Researcher: The target is a coiled coil domain-containing protein from Desulfovermiculus: MRTREEYIQDLKEKLDELNSKIDELQLQGKLAEMESRQEYEQQVQKFTDRRDEILERLNKMRDSSDEAWEDLRKGVDQAWSHLKEAFEQARSHFK

The starting nanobody, numbered sequentially along its chain, is: DVQLVESGGGLVQPGGSLRLSCAASESIIRYDAIAWYRQGPGEQRELVAVIFTRGRIDYADSVKGRFTISRDNAKNMVYLLMSNLRPEDTAVYYCNRFFYTPWGQGTQVTVSS

In silico complex, binder last:
């Protein structure tokens, strides 16, 4: 069973990989035709907003009580799953 | 890869002020939560302040009321204004995308009489 610190570190590594993929998507948007650039920027903003929500929850997990931990972890797992799926669908749409 | 560069550190007397700068690409400054961390001698790196993309800010309790984080999208910069500095603020200060690895070189702040 993973500790809180191991769980947070595992998600941090996944966030690093996702951030690299988001950086690639931003580059593709800059190279795209002008009409598509606005669509890319709107999608990037939505992903960064959702990412910020996850990051706020992760920051709280370091200081959370045992009774709050389970709910925070479940919320992060759910938000992460939805963000990852939405990101991959958006990448496919713009290619 | 290191994507953010810290600057503005130096030697300052207790009670003094410094402004640290964090430079990065437009996309990082505009689209990422950016945080300042610090690591004192023999200590673990700790979060000092974070600014989220929509402008929410959190500070460590030890620096509330003395430090101010801000974002300037036009200049592609995030700043940490440190006021009323104390010897315990002595550390290497790092800026980074919040919860992101790897780390840059940092900038040394030394508060000493």
């Amino acid at each position: 069973m993973r500790t809180r610190e191991e769980y947070i570190q595992d998600l941090k590594e996944k966030l690093d990989e996702l951030n690299s993929k988001i950086d690639e998507l931003q580059l593709q948007g800059k190279l795209a035709e002008m009409e598509s650039r606005q669509e890319y920027e709107q999608q990037v903003q939505k992903f960064t907003d959702r990412r910020d929500e996850i990051l706020e929850r992760l920051n709280k997990m370091r200081d959370s009580s045992d009774e709050a931990w389970e709910d925070l972890r479940k919320g992060v797992d759910q938000a992460w799953s939805h963000l990852k799926e939405a990101f991959e669908q958006a990448r496919s749409h713009f290619k | 890869d290191v994507q953010l560069v810290e600057s503005g550190g130096g030697l300052v007397q207790p009670g003094g002020s410094l402004r640290l700068s964090c430079a990065a690409s437009e996309s990082i400054i505009r689209y990422d939560a950016i945080a300042w961390y610090r690591q004192g001698p023999g200590e673990q790196r700790e979060l000092v302040a974070v600014i989220f993309t929509r402008g929410r800010i959190d500070y460590a309790d030890s620096v509330k009321g003395r430090f101010t984080i801000s974002r300037d999208n036009a200049k592609n910069m995030v700043y940490l204004l440190m006021s009323n500095l104390r010897p315990e603020d002595t550390a290497v200060y790092y800026c980074n995308r919040f919860f992101y690895t790897p780390w840059g070189q940092g900038t040394q702040v030394t508060v000493s009489s």

Modeller: All structures and binding outcomes here are predictions, with no measured affinities behind them.

Researcher: The first variant is S27T+Y100T. Binder Ser27 hydrogen-bonds to target Gln26, and Tyr100 rests against target Asp16 and Asn19. What happens?

Modeller: It scores below the starting design, which remains the reference. No reliable binding arrangement emerges, and either swap could be responsible.

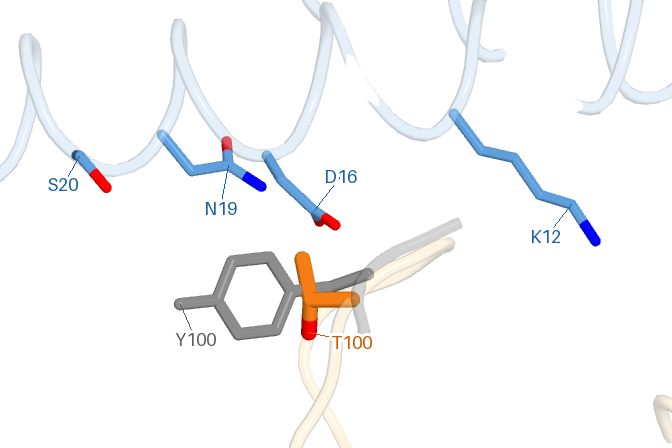
Y100T near target Asp16 and Asn19, with the old side chain gray, the new one orange and target residues blue. In every panel, a dashed line is a polar contact in that particular model; the description keeps to bonds found in a majority of the models.

Researcher: What about D32H+R97Y+F98D+F99Y? Binder Asp32 and Arg97 form salt bridges with target Arg51 and Asp23, respectively, while both phenylalanines contact target Leu55 and Asn59.

Modeller: This variant underperforms in silico and cannot be placed confidently. Removing two salt bridges and putting a charge beside a leucine could both contribute.

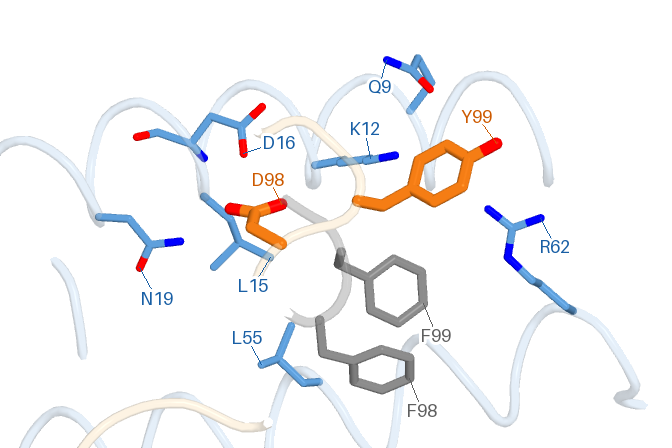
F99Y and F98D, overlaid on the earlier pose, near target Lys12, Leu55 and Arg62.

Researcher: And F52H+Y100W? Binder Phe52 lies against target Asp52 and Glu56, and Tyr100 against target Asp16 and Asn19.

Modeller: The pair scores below the reference, with no dependable pose. Both positions keep a ring, so ring size or polarity may matter at one or both.

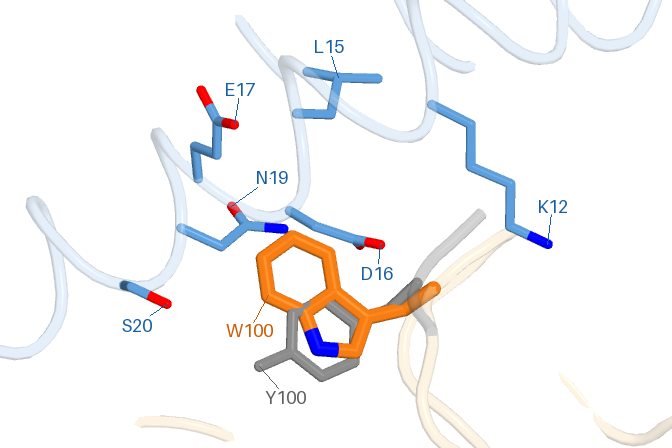
Y100W, overlaid on the earlier pose, near target Asp16 and Asn19.

Researcher: Binder Phe99, in CDR3, touches target Lys12, Leu55, Leu58, Asn59 and Arg62. How does F99L fare?

Modeller: It underperforms in silico, and its docking is uncertain. Leucine is still hydrophobic, which suggests that this site between helices needs the reach or flat face of the ring.

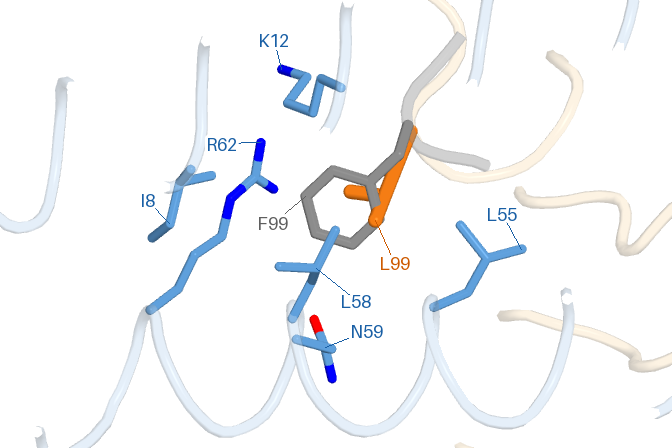
F99L among target Lys12, Leu55, Leu58 and Arg62.

Researcher: T101L replaces a threonine whose backbone hydrogen-bonds to target Asp16. What follows?

Modeller: The variant scores below the reference and lacks a settled pose. Leucine could make the same backbone bond, so that contact doesn't explain the result. A larger, greasy side chain may sit poorly near the aspartate.

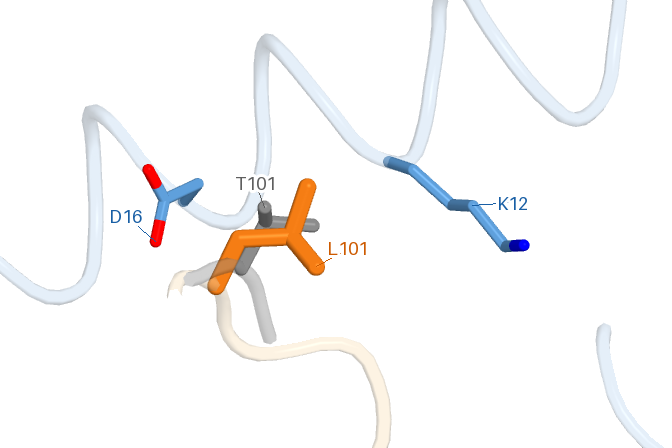
T101L beside target Lys12 and Asp16.

Researcher: Y100F removes the hydroxyl from the ring touching target Asp16 and Asn19. Does that matter?

Modeller: It scores about level with the reference and is not carried forward. Phe100 keeps contact with target Asp16, so the hydroxyl and the Asn19 contact appear to add little.

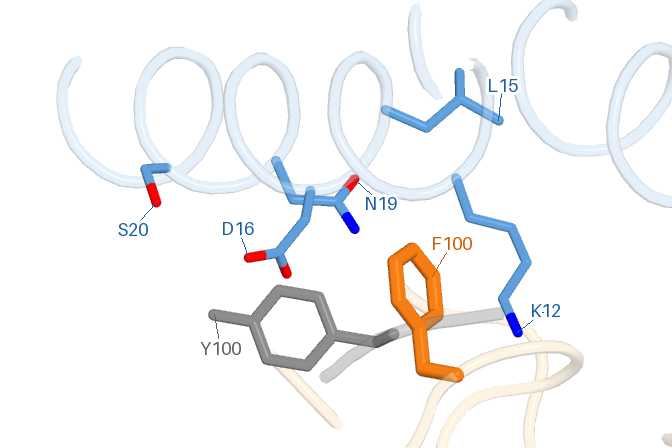
Y100F near target Lys12, Asp16 and Asn19.

Researcher: What does F99T do, replacing the ring that lies among target Lys12, Leu55 and Leu58?

Modeller: Threonine underperforms in silico, leaving no trustworthy pose. Like leucine, it probably fills too little of the space, and it is more polar besides.

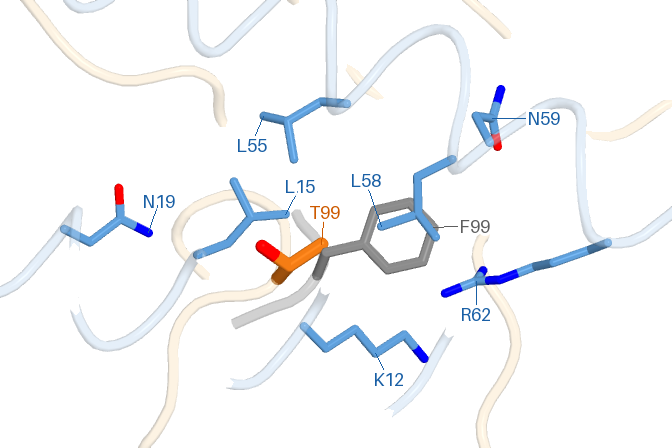
F99T among target Lys12, Leu15, Leu55 and Leu58.

Researcher: In CDR1, Tyr31 touches target Val44, and its backbone hydrogen-bonds to target Arg51. What about Y31L?

Modeller: It outperforms the starting design in silico and becomes the reference. Leu31 keeps the backbone bond and leans on target Gln26, while binder Tyr100 loses its packing against target Asp16. A smaller hydrophobic side chain may let the loop settle more comfortably against the helices.

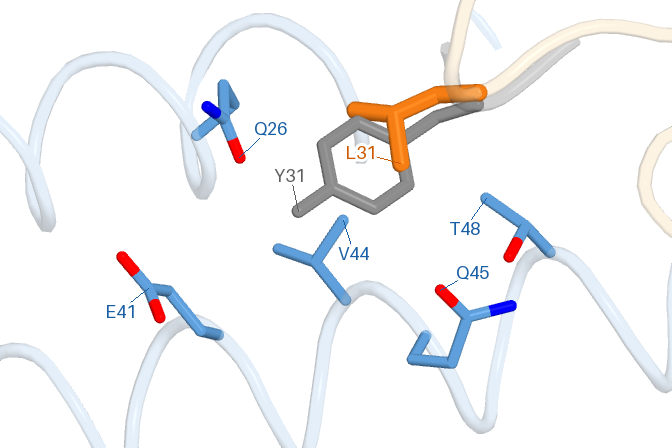
Y31L near target Gln26, Val44 and Thr48.

Researcher: Next is L31K+D58R+F99Q+Y100S. Binder Leu31 meets target Gln26, and Phe99 now contacts target Ile8, Lys12, Leu15, Leu55 and Leu58. Binder Asp58 and Tyr100 only graze the target.

Modeller: That set scores below the reference, with no clear placement. Making two hydrophobic contact residues polar is a plausible cause, though no swap is isolated.

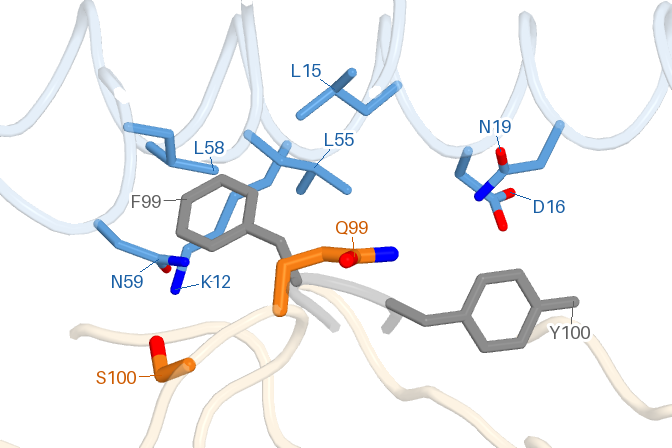
F99Q and Y100S near target Leu15, Asp16, Leu55 and Leu58.

Researcher: Binder Thr53, in CDR2, sits against target Asp52 and hydrogen-bonds to it through both backbone and side chain. How does T53V compare?

Modeller: It scores far below the reference, and no convincing complex is predicted. Valine has nearly the same shape but no hydroxyl, so the side-chain bond to the carboxylate is probably an anchor.

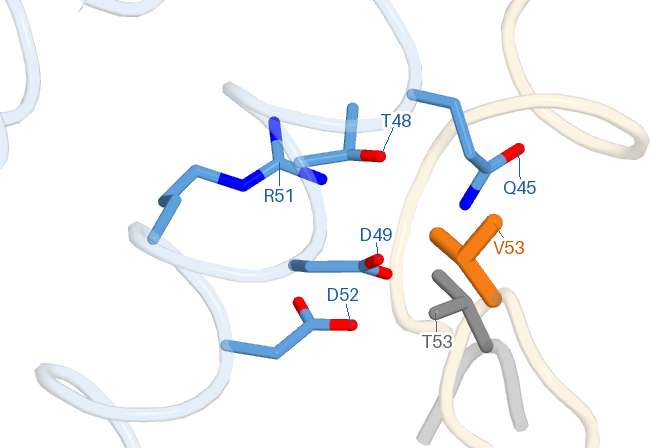
T53V beside target Thr48, Asp49 and Asp52.

Researcher: And R56K+Y100S? Binder Arg56 lies along target Glu56 and forms a salt bridge with it, while Tyr100 skims target Lys12, Asp16 and Asn19.

Modeller: Together they score above the reference, and both are kept. Lys56 retains the bridge, and Ser100 hydrogen-bonds to target Asp16. Binder Arg97 gains contact with target Asn19, although binder Asp32 now lies near the like-charged target Asp23. Trading a loosely placed ring for a hydrogen bond may help, but the credit belongs to the pair.

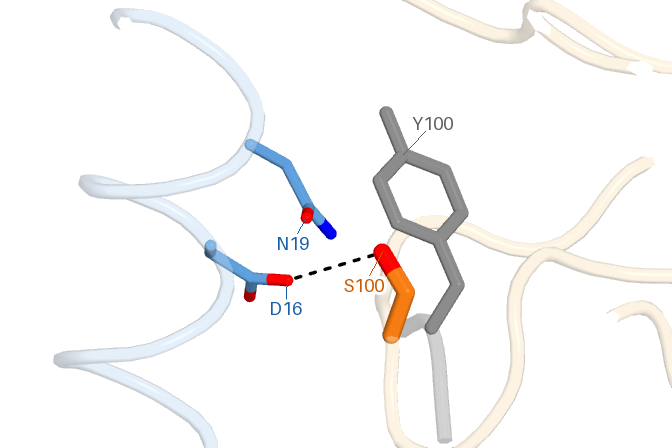
Y100S beside target Asp16 and Asn19.

Researcher: D32N changes that aspartate, which bridges to target Arg51 while sitting near target Asp23. What is the result?

Modeller: It outperforms the reference in silico by a wide margin and takes its place. Asn32 hydrogen-bonds to target Arg51, and binder Thr53 gains contact with target Thr48. The neutral amide likely relieves repulsion from Asp23 while still engaging the arginine. A salt bridge has to be weighed against the other charges around it.

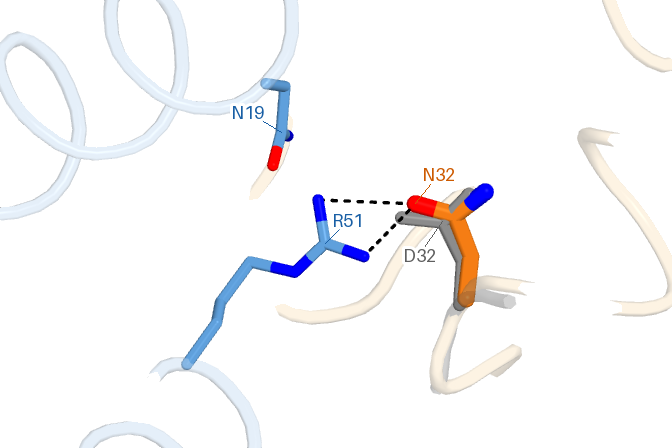
D32N near target Asn19 and Arg51.

Researcher: Consider F98L+S100Y. Binder Phe98 covers target Leu55 and Asn59, and Ser100 bonds to target Asp16.

Modeller: This scores far below the reference. Leu98 only brushes its partners, and Tyr100 rests on and bonds to target Asn19, which binder Arg97 no longer packs against. The bulky tyrosine may rearrange the loop, though this variant alone cannot separate the swaps.

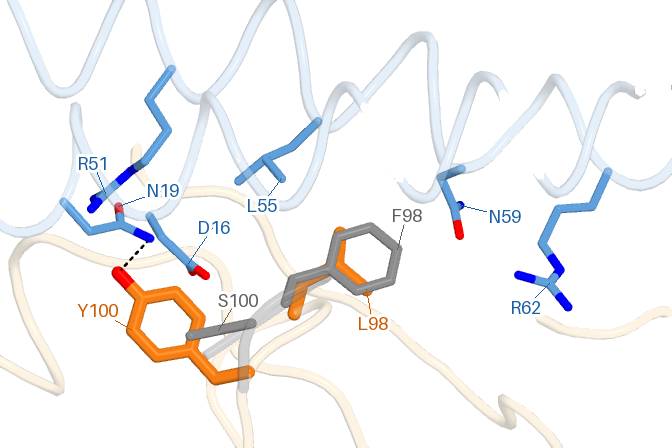
S100Y and F98L near target Asp16, Asn19, Leu55 and Asn59.

Researcher: What of R30H+L31W+F52K+D58Y? Binder Arg30 grazes target Gln26, Leu31 touches target Gln26 and Val44, Phe52 covers target Asp52, Leu55 and Glu56, and binder Asp58 hydrogen-bonds to target Asn59.

Modeller: It underperforms heavily in silico, without a credible pose. Crowding at binder position 31 or losing the ring at 52 might be responsible, even though lysine complements the nearby acids.

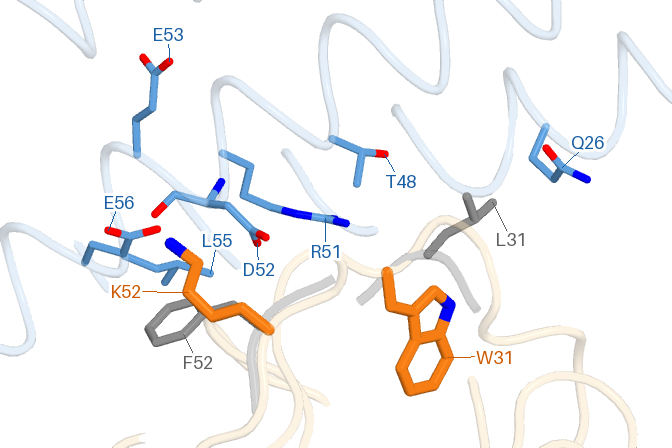
F52K and L31W, overlaid on the earlier pose, near target Gln26, Asp52 and Glu56.

Researcher: R30N+F52E+T53N+R54N changes binder Arg30 and Phe52 again, along with Thr53, bonded to target Asp52, and Arg54, bridged to target Asp49. How does it score?

Modeller: Far below the reference, with its position on the target unresolved. CDR2 faces an acidic stretch, so adding a negative charge while removing a positive one probably hurts, as may disturbing the threonine's bonds.

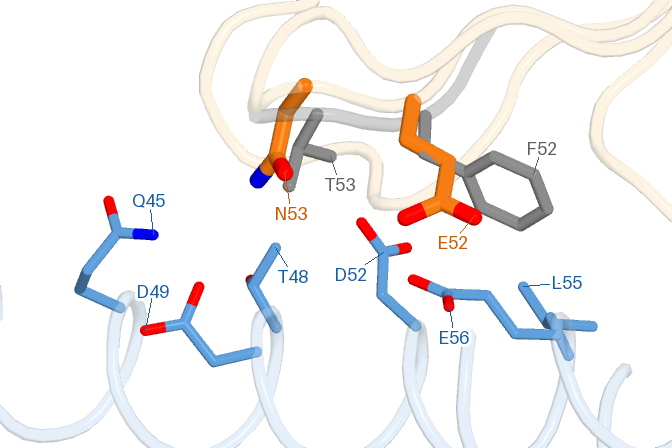
F52E and T53N, overlaid on the earlier pose, near target Asp49, Asp52 and Glu56.

Researcher: Binder Ser27 now rests against target Gln26. What does S27H change?

Modeller: The score is essentially unchanged, and the reference stands. His27 touches the same glutamine, so the ring seems to add little here. A salt bridge from binder Glu26 to target Lys30 disappears.

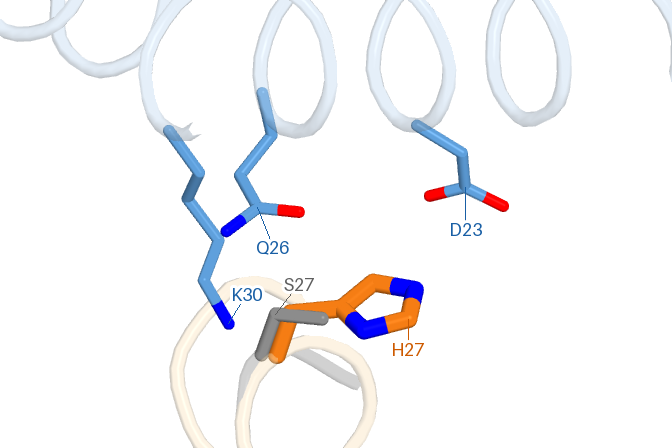
S27H near target Asp23, Gln26 and Lys30.

Researcher: And F98L alone, replacing the ring on target Leu55 and Asn59?

Modeller: It roughly ties with the reference, so Phe98 stays. Leu98 holds target Leu55, and binder Phe99 picks up target Asn59, perhaps compensating, while the bridge to target Lys30 is again lost. The large drop with F98L+S100Y therefore likely comes from the tyrosine or from the combination.

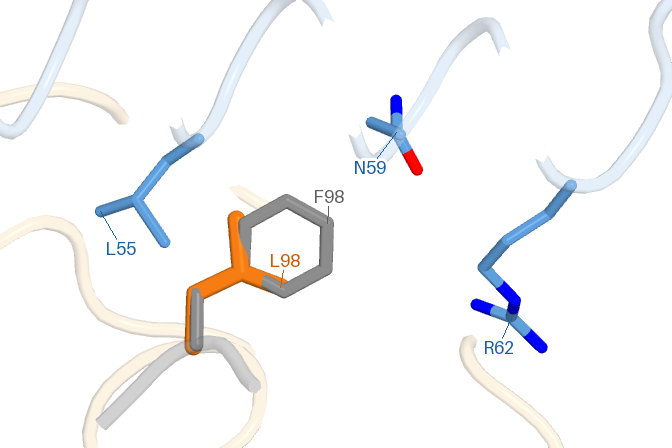
F98L beside target Leu55, Asn59 and Arg62.

Researcher: How about S27H+V50N+K56R+S100G? Binder Ser27 touches target Gln26, Val50 has no steady target contact, Lys56 bridges to target Glu56, and Ser100 bonds to target Asp16.

Modeller: The combination scores above the reference and replaces it. His27 contacts target Asp23 and Gln26, Arg56 adds packing to the bridge with target Glu56, and Phe99 reaches target Asn59. Gly100 hardly meets target Asp16, and binder Glu26 and Asp58 lose their bonds to target Lys30 and Asn59. The added packing may outweigh those losses, but no single swap can take the credit.

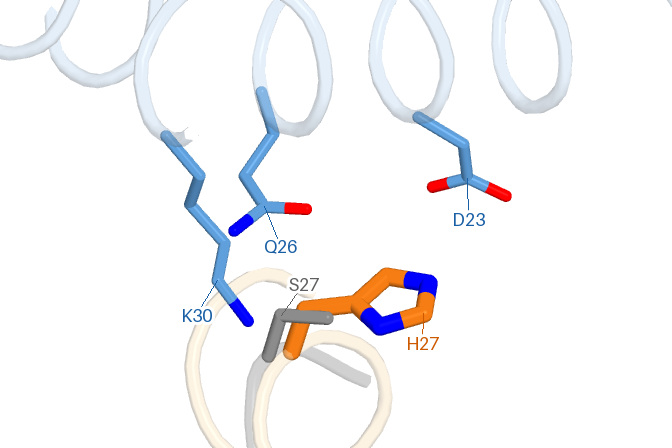
S27H beside target Asp23, Gln26 and Lys30.

Researcher: Which design is best overall?

Modeller: That one, which carries S27H+Y31L+D32N+V50N+Y100G relative to the start. It scores far above the starting design and has a confidently predicted interface: DVQLVESGGGLVQPGGSLRLSCAASEHIIRLNAIAWYRQGPGEQRELVANIFTRGRIDYADSVKGRFTISRDNAKNMVYLLMSNLRPEDTAVYYCNRFFGTPWGQGTQVTVSS

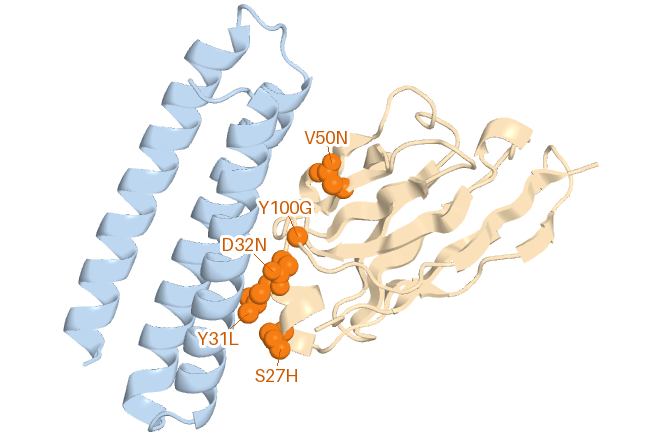
The final complex, with the target pale blue, the binder pale orange and side chains that differ from the start as orange spheres.

Researcher: What does this target want from a binder?

Modeller: In CDR3, the predictions favor phenylalanine at 99 against target Lys12, Leu55 and Leu58, beside a hydrophobic residue at 98, where leucine also serves. Thr101 holds target Asp16, and Arg97 pairs with target Asp23. Serine and glycine at 100 appear in improved variants, though only alongside other swaps.

In CDR2, they favor the Thr53 hydroxyl on target Asp52, with the Phe52 ring alongside and positive residues at 54 and 56 facing target Asp49 and Glu56. In CDR1, they favor leucine at 31 and a neutral hydrogen-bonding partner for target Arg51 at 32.

They argue against shrinking Phe99, making Thr53 or Thr101 purely hydrophobic, and keeping a negative charge at 32. Less directly, they also disfavor restoring bulk at 100 and pointing an acidic CDR2 at the target's acidic stretch.